Reshaping a nanobody against a DUF5678 protein

The surface this nanobody covers spans a helix, several strands and neighbouring loops of its target, a DUF5678 domain-containing protein from Cyanobacteriota. All structures and binding effects here come from computation, not measurement.

The target, possibly one domain of the full protein: MSKLMTFEEMKQLYPGEWLLIAYKNLDEQMQVIDGEVLAHSADQSDIYEVLSSIPEQPLAIEYVGKFTLVKSISRTC

The starting nanobody: QVQLVESGGGLVQAGGSLRLSCAASGFTVSDSLMAWFRRAPGKEREFVAAIVGSEGSTFYTDSVKGRFTISRDHAKNTVSLQMNSLRPEDTAVYYCAAGLPTRPGSYRLQYWGQGTRVTVSA

Here is the predicted structure of the unmutated complex.
């Protein structure tokens, strides 16, 4: 049984990676609120290979940038 | 309303070529995740190829690399799959799928076409 996570939790766990998410809830802007991470990889191609083994269901494919993890976005103006 | 309509399937001899087309309406293919999947008799759906985002990055399952090419036509709002050097194992119903972007690097794989049948005879 996989664990339901919020998208904020996903960003903490998987910085710099692509995620395949079986989402449960979306906000009004269609952003993932929470779901189950079915796969994660720094290599985007791994996500698409996993899709062959995933039942048809609501899926999100998300890149979690390193900027969201460290709060160390460079101050560029 | 989002719709995806596949065409171009048919019967072809091994070694031959086919070009599948997926006409999209209700959204723009140029910045979306567009993909082809296939379902062979008695098997689960299998990823074949994707072209993703405004940058147009392409991805292929290993068994089709070098033989299949995914492309999109922004003016016609279509995505195509050129299939060369076809083998009997490529026999399947091929489905177009779309993941609409919510922001760069964020796609919702929600829409599927009806499928187009490809049969490759020995």
């Amino acid at each position: 049984m996989s664990k339901l996570m919020t998208f904020e939790e996903m960003k903490q766990l998987y910085p710099g990676e692509w995620l395949l998410i079986a989402y449960k809830n979306l906000d009004e802007q269609m952003q993932v609120i929470d779901g189950e991470v079915l796969a994660h990889s720094a290599d985007q191609s791994d996500i698409y290979e996993v899709l062959s083994s995933i039942p048809e269901q609501p899926l999100a494919i998300e890149y979690v940038g390193k900027f969201t993890l460290v709060k160390s976005i460079s101050r560029t103006c | 309303q989002v719709q995806l309509v596949e065409s171009g399937g048919g019967l072809v001899q091994a070694g031959g070529s086919l070009r599948l087309s997926c006409a999209a309406s209700g959204f723009t293919v140029s910045d979306s995740l567009m993909a082809w999947f296939r379902r062979a008799p008695g098997k689960e759906r299998e990823f074949v190829a994707a072209i993703v985002g405004s940058e147009g990055s392409t991805f292929y399952t290993d068994s089709v690399k070098g033989r299949f090419t995914i492309s999109r036509d922004h003016a016609k709002n279509t995505v195509s799959l050129q299939m060369n050097s076809l083998r009997p194992e490529d026999t399947a119903v091929y489905y177009c799928a779309a993941g609409l972007p919510t922001r760069p690097g964020s796609y919702r794989l929600q829409y599927w076409g009806q499928g187009t049948r490809v049969t490759v005879s020995a």

Numbering runs sequentially along each chain, without an antibody scheme. Initially, the binder's CDR3 loop makes backbone hydrogen bonds with target Leu59, Ile61 and Tyr63, while binder Leu33, Phe47, Val52 and Phe59 gather around target Tyr48. Each round mutates the running best, and only improvements are carried forward.

1. Problem: If arginine 108 to alanine and leucine 109 to isoleucine went into the binder, would the complex be more or less stable? Solution: More stable, by prediction, and both mutations are kept. Arg108's salt bridge to target Glu62 and hydrogen bond to Met30 disappear, but Ala108 rests against target Tyr23 and Leu26, and Ile109 adds a backbone hydrogen bond to Tyr23. Binder Gln110 also meets target Leu26 and Met30. A closer fit may outweigh the lost polar bonds, though neither mutation is tested alone.

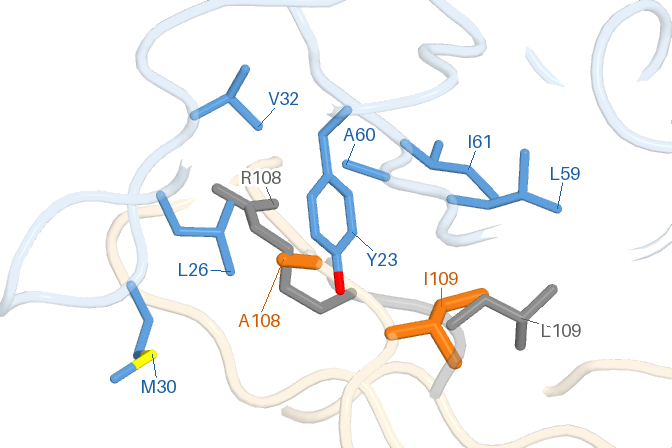
Arginine 108 to alanine and leucine 109 to isoleucine, with old side chains gray, new ones orange, and target residues including Tyr23, Leu26 and Leu59 blue. Here and below, any dashes link polar atoms that lie close in one sampled model; the discussion ignores those that don't recur across predictions.

2. Problem: How does a variant with alanine 50 to serine and tyrosine 107 to threonine fare against the running best? Solution: It is predicted to fare far worse. Ala50 had touched target Tyr48, and Tyr107 had paired its backbone with target Ile61. The variant cannot be placed reliably, so added polarity and the missing ring are only possible causes.

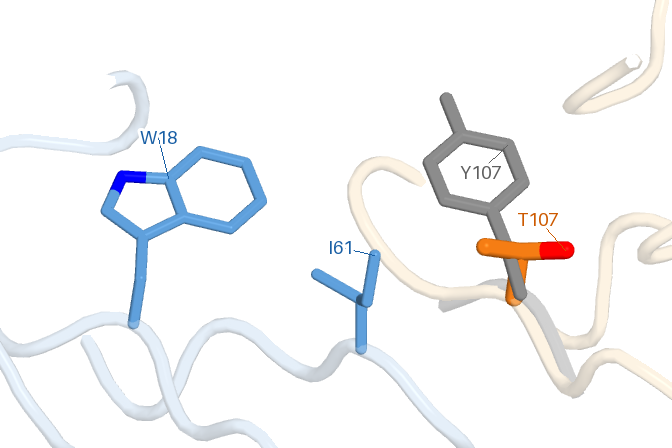
Tyrosine 107 to threonine, near target Trp18 and Ile61.

3. Problem: True or false: phenylalanine 59 to isoleucine with glutamine 110 to tryptophan would cost some binding. Solution: True, and the predicted loss is large. Phe59 had covered Gln44, Ser45 and Tyr48 on the target helix, while Gln110 lay against target Leu26 and Met30. Removing one ring or inserting a bulkier one could spoil the fit, but no dependable structure emerges.

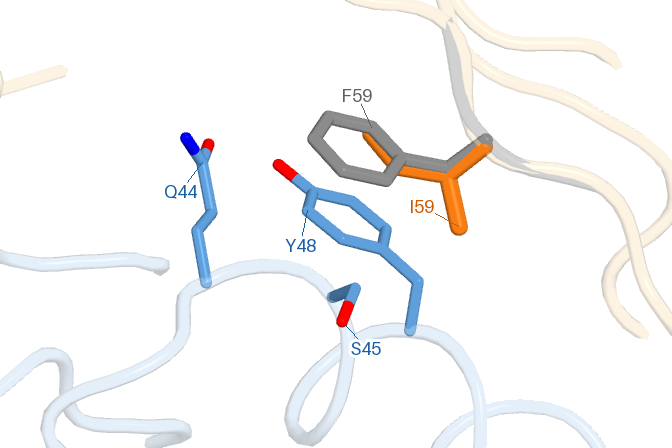
Phenylalanine 59 to isoleucine by target Gln44, Ser45 and Tyr48, with the variant laid onto the earlier pose.

4. Problem: What do threonine 102 to arginine and glycine 105 to isoleucine do to recognition of the target? Solution: Modelled recognition looks essentially the same, so neither is kept. Arg102 trades contact with target Met30 for a hydrogen bond to the Gln29 backbone. Ile105 retains glycine's backbone bond and adds packing against target Trp18 and Tyr63. The added contacts bring no evident net gain.

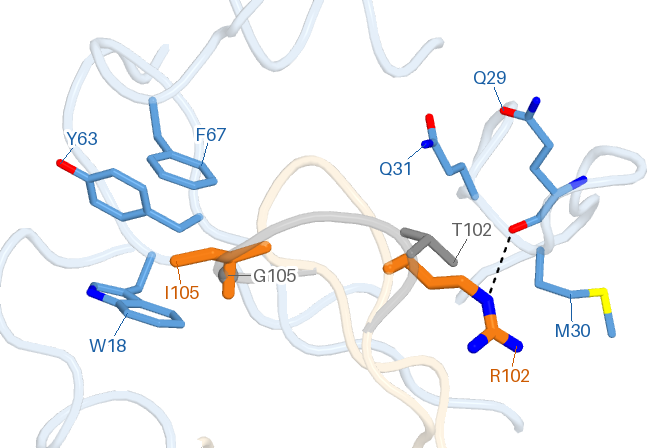
Threonine 102 to arginine and glycine 105 to isoleucine, with target Trp18, Gln29, Gln31 and Tyr63.

5. Problem: How's binding affected by isoleucine 109 to glycine? Solution: Very negatively, the prediction says. Ile109 had hydrogen-bonded through its backbone to target Tyr23 and Leu59; the variant has no trustworthy placement. Glycine could make those bonds too, so the side chain may matter for holding the loop in shape.

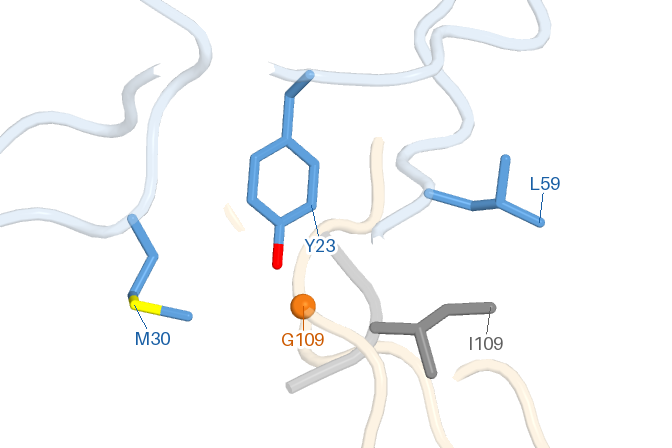
Isoleucine 109 to glycine, beside target Tyr23, Met30 and Leu59.

6. Problem: Would valine 52 to threonine and serine 106 to aspartate make the complex more or less stable? Solution: Far less stable, as computed. Val52 had touched target Tyr48, and Ser106 had hydrogen-bonded to target Glu62. The new contacts are uncertain, but aspartate could repel that glutamate, and threonine's hydroxyl may suit the aromatic surface poorly.

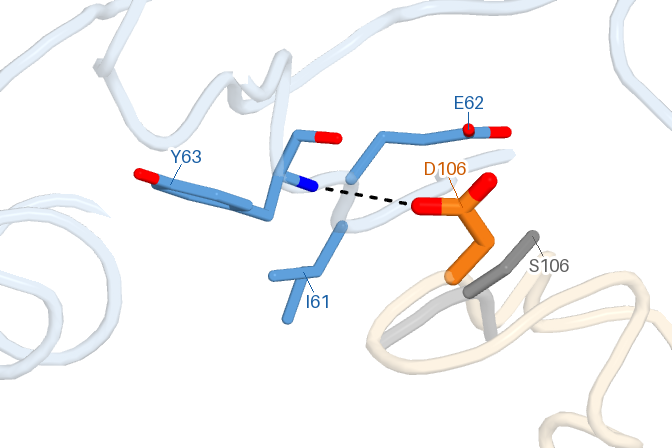
Serine 106 to aspartate, alongside target Ile61, Glu62 and Tyr63.

7. Problem: How does the glycine 105 to asparagine variant fare? Solution: It fares better in the prediction and becomes the running best. Asn105 preserves the backbone bond to target Tyr63 and lays its side chain against Trp18 and Tyr63. Covering these rings, or stiffening the loop, may explain the gain.

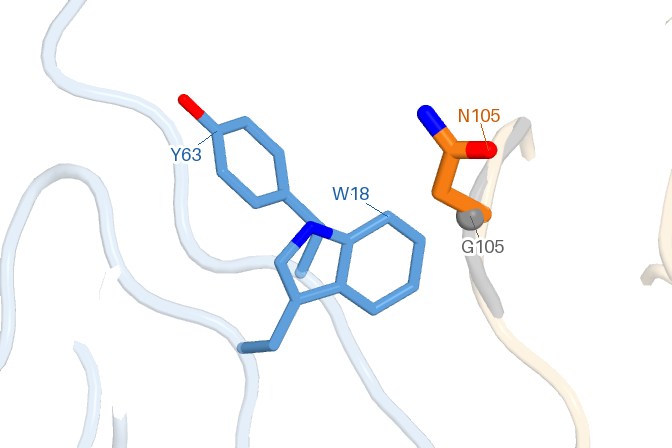
Glycine 105 to asparagine, with target Trp18 and Tyr63.

8. Problem: True or false: isoleucine 109 to proline would cost the binder some of its binding. Solution: True, predicted binding falls steeply. No convincing arrangement is found. Proline lacks a backbone amide hydrogen and constrains the chain, so it plausibly disrupts the bonds Ile109 makes with target Tyr23 and Leu59.

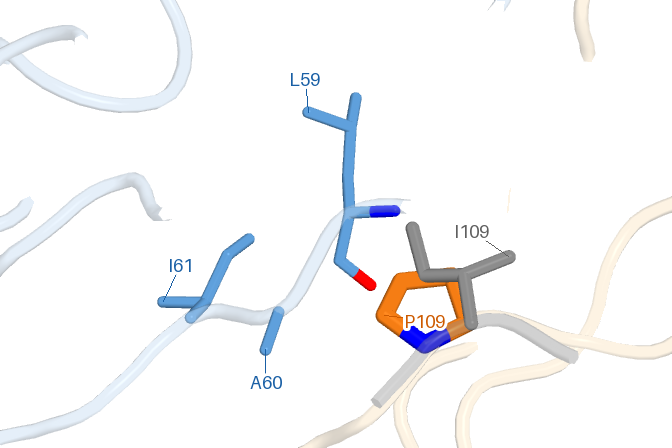
Isoleucine 109 to proline, next to target Leu59, Ala60 and Ile61.

9. Problem: Could you explain the effect of isoleucine 109 to tyrosine on recognition? Solution: Predicted recognition suffers greatly. The binder sits differently: Tyr109 pairs its backbone with target Ile61 instead of Leu59, touches Met30 and hydrogen-bonds to the Gln29 backbone, leaving Tyr23 behind. The ring may be too large for the original arrangement.

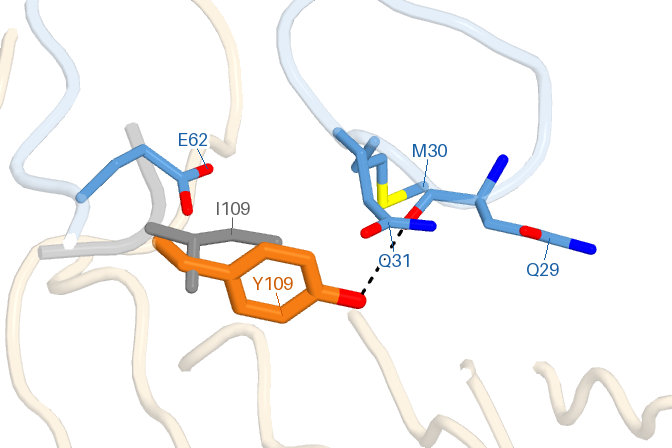
Isoleucine 109 to tyrosine near target Gln29, Met30 and Gln31, with the old binder laid onto the new pose.

10. Problem: How's binding affected by asparagine 105 to leucine and tyrosine 107 to valine? Solution: Negatively, by a wide computed margin. Both positions keep their contacts, 105 with target Trp18 and Tyr63 and 107 with Ile61, although binder Leu33 loses touch with Ile61. That small change hardly explains the drop.

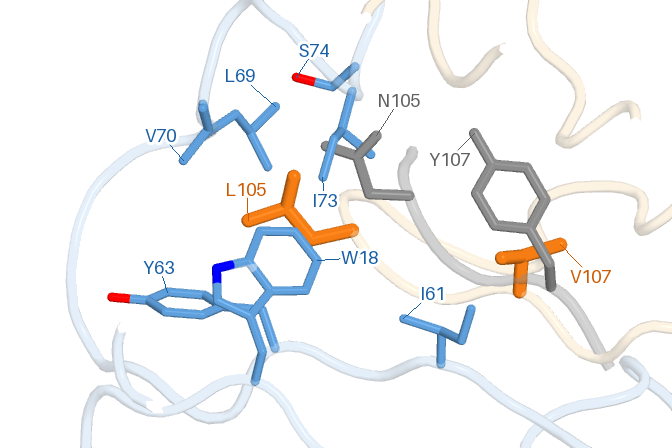
Asparagine 105 to leucine and tyrosine 107 to valine, amid target residues including Trp18, Ile61 and Tyr63.

11. Problem: With arginine 103 to serine and isoleucine 109 to proline, would the complex be more or less stable? Solution: It is expected to be much less stable. Its geometry is unresolved. Arg103 had touched target Phe7, hydrogen-bonded to Gln31 and formed a salt bridge with Glu62, which serine cannot replace. Yet Pro109 alone is already damaging, so serine's share is unknown.

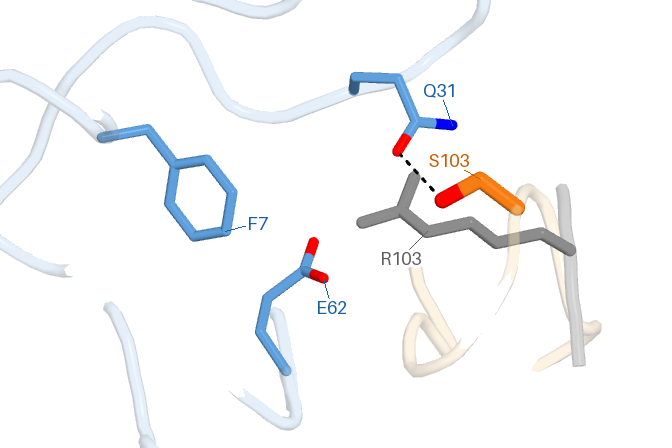
Arginine 103 to serine, with target Phe7, Gln31 and Glu62.

12. Problem: How does leucine 33 to aspartate with tyrosine 107 to phenylalanine compare with the running best? Solution: It fares far worse in the calculation. Leu33 had nestled against target Tyr48 and Ile61, where burying a charge is probably costly. Tyr107, backbone-bonded to Ile61, loses only its hydroxyl. No reliable complex emerges, and the two effects cannot be separated.

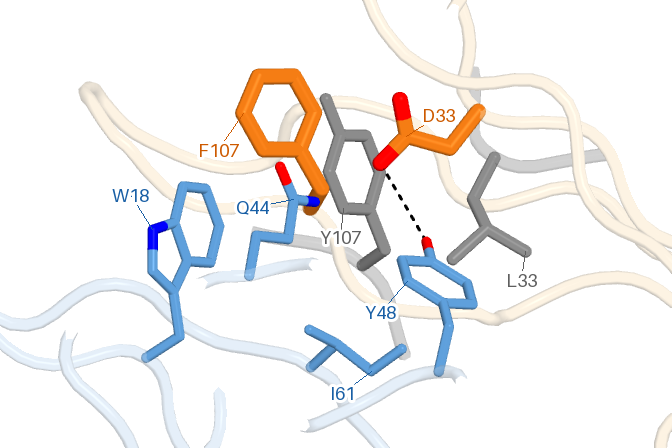
Leucine 33 to aspartate and tyrosine 107 to phenylalanine, near target Trp18, Tyr48 and Ile61.

13. Problem: True or false: asparagine 105 to glycine with glutamine 110 to alanine would cost some binding. Solution: False; predicted binding stays about level, and the running best stands. Gly105 keeps only the backbone bond to target Tyr63. Ala110 merely grazes target Tyr23, Leu26 and Met30, while binder Tyr111 gains contact with Met30. That adjustment might offset the loss of asparagine.

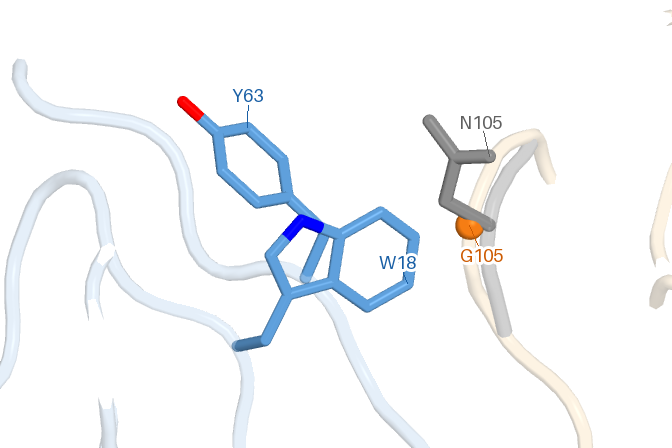
Asparagine 105 to glycine, beside target Trp18 and Tyr63.

14. Problem: What happens to recognition with leucine 33 to glutamine and asparagine 105 to glutamine? Solution: Computed recognition suffers badly. Gln33 still touches target Tyr48 and adds a hydrogen bond to it, but loses Ile61, while Gln105 reproduces asparagine's contacts. Lost hydrophobic packing at 33 is a plausible cause, though it is not isolated.

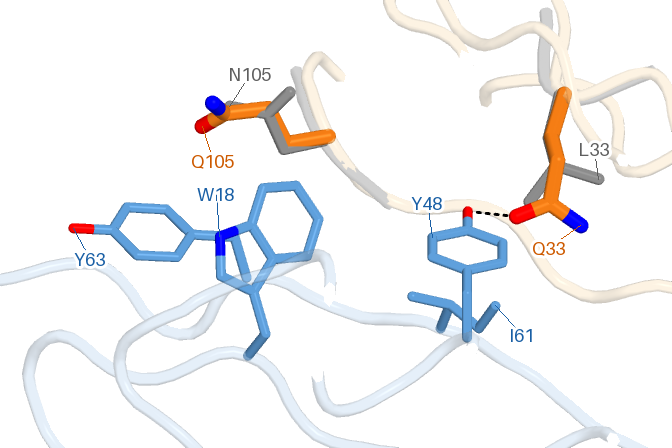
Leucine 33 to glutamine and asparagine 105 to glutamine, with target Trp18, Tyr48, Ile61 and Tyr63.

15. Problem: How's binding affected by threonine 102 to proline and glutamine 110 to alanine? Solution: Positively, by prediction, and both mutations join the running best. Position 102 now meets target Gln29 and Gln31 instead of Met30 and Gln31. Ala110 only brushes target Leu26 and Met30, where glutamine had rested. Proline may steady the loop, but the gain belongs to the pair.

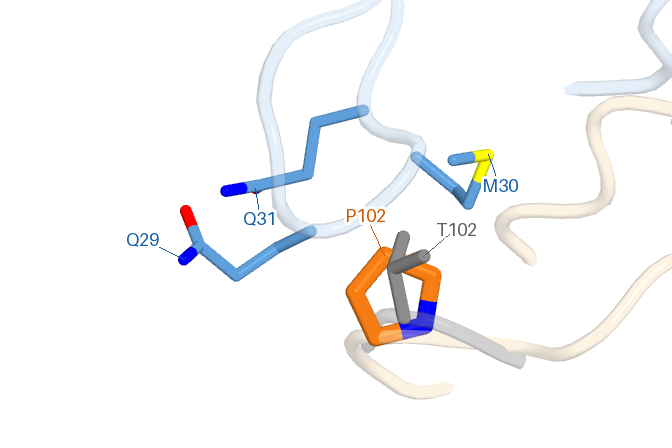
Threonine 102 to proline, by target Gln29, Met30 and Gln31.

16. Problem: If proline 102 to valine and asparagine 105 to glycine went in, would the complex be more or less stable? Solution: Less stable, as modelled. Val102 holds target Gln31 but loses Gln29, and Gly105 gives up target Trp18 while keeping the Tyr63 backbone bond. Either loss could contribute.

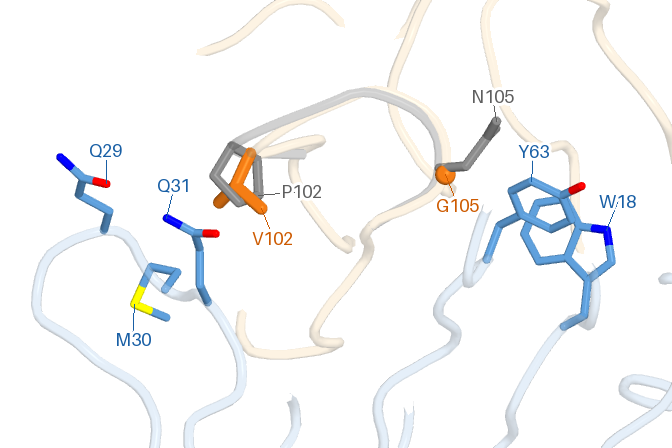
Proline 102 to valine and asparagine 105 to glycine, near target Trp18, Gln29, Gln31 and Tyr63.

17. Problem: Could you describe how proline 102 to valine fares alone? Solution: It is predicted to fare worse. Valine touches target Met30 and Gln31, as threonine did, and misses Gln29. This isolates a preference for proline over valine, perhaps owing to its rigidity or that Gln29 contact.

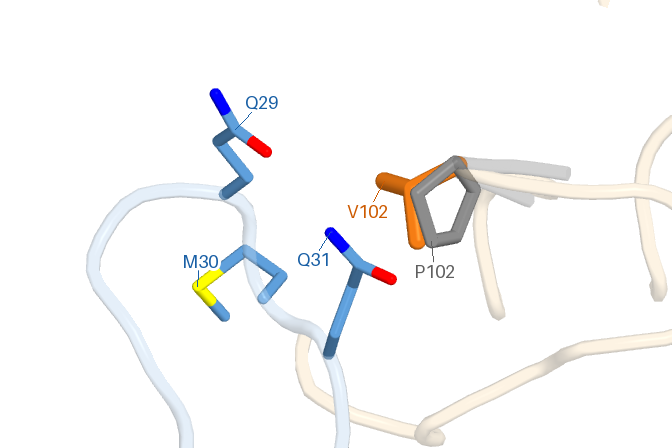
Proline 102 to valine, with target Gln29, Met30 and Gln31.

18. Problem: True or false: asparagine 105 to tyrosine with isoleucine 109 to leucine would cost some binding. Solution: True, much of the predicted binding is lost. Tyr105 keeps asparagine's contacts and adds packing against target Tyr63. Leu109 retains the bond to target Leu59 but, as in the starting design, lacks the one to Tyr23. Isoleucine's branching may position the backbone better, although tyrosine could also be responsible.

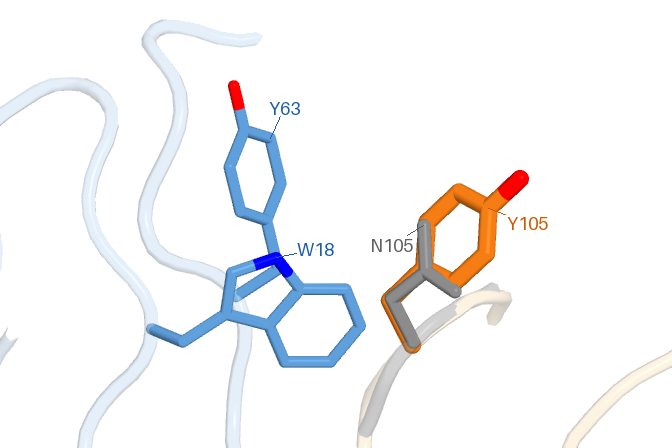
Asparagine 105 to tyrosine, next to target Trp18 and Tyr63.

The best design overall comes from round 15. It carries threonine 102 to proline, glycine 105 to asparagine, arginine 108 to alanine, leucine 109 to isoleucine and glutamine 110 to alanine. It is predicted to be far better than the start, with a confidently modelled interface.

Its sequence: QVQLVESGGGLVQAGGSLRLSCAASGFTVSDSLMAWFRRAPGKEREFVAAIVGSEGSTFYTDSVKGRFTISRDHAKNTVSLQMNSLRPEDTAVYYCAAGLPPRPNSYAIAYWGQGTRVTVSA

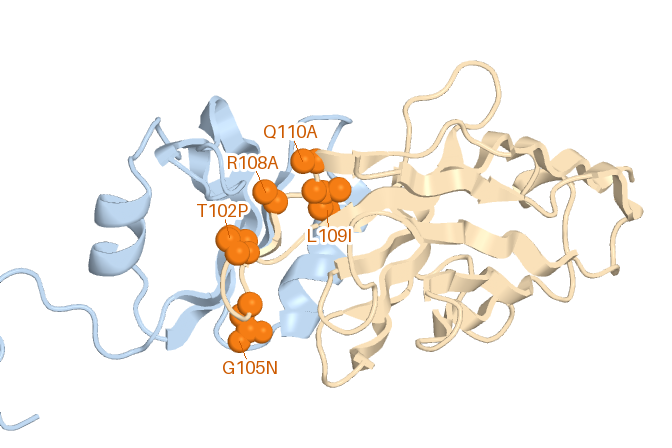
The whole final complex, with the target pale blue, the binder pale orange and side chains that differ from the start as orange spheres.

The predictions favor a CDR3 whose backbone pairs with target Leu59, Ile61 and Tyr63. Binder position 109 prefers isoleucine, with glycine, proline and tyrosine each strongly disfavored. Small alanines are accommodated at 108 and 110, though neither is tested alone. Rigid proline suits 102, and asparagine suits 105 beside target Trp18, although its advantage over glycine is not evident in every combination. The best design also keeps positive Arg103 and hydrogen-bonding Ser106 facing target Glu62, along with Tyr107.

Around target Tyr48, the predictions favor nonpolar side chains at binder positions 33, 50 and 52 and an aromatic ring at 59, on evidence from paired mutations. They argue against adding polarity to this patch, placing negative charge beside target Glu62, or disturbing the backbone pairing at binder position 109.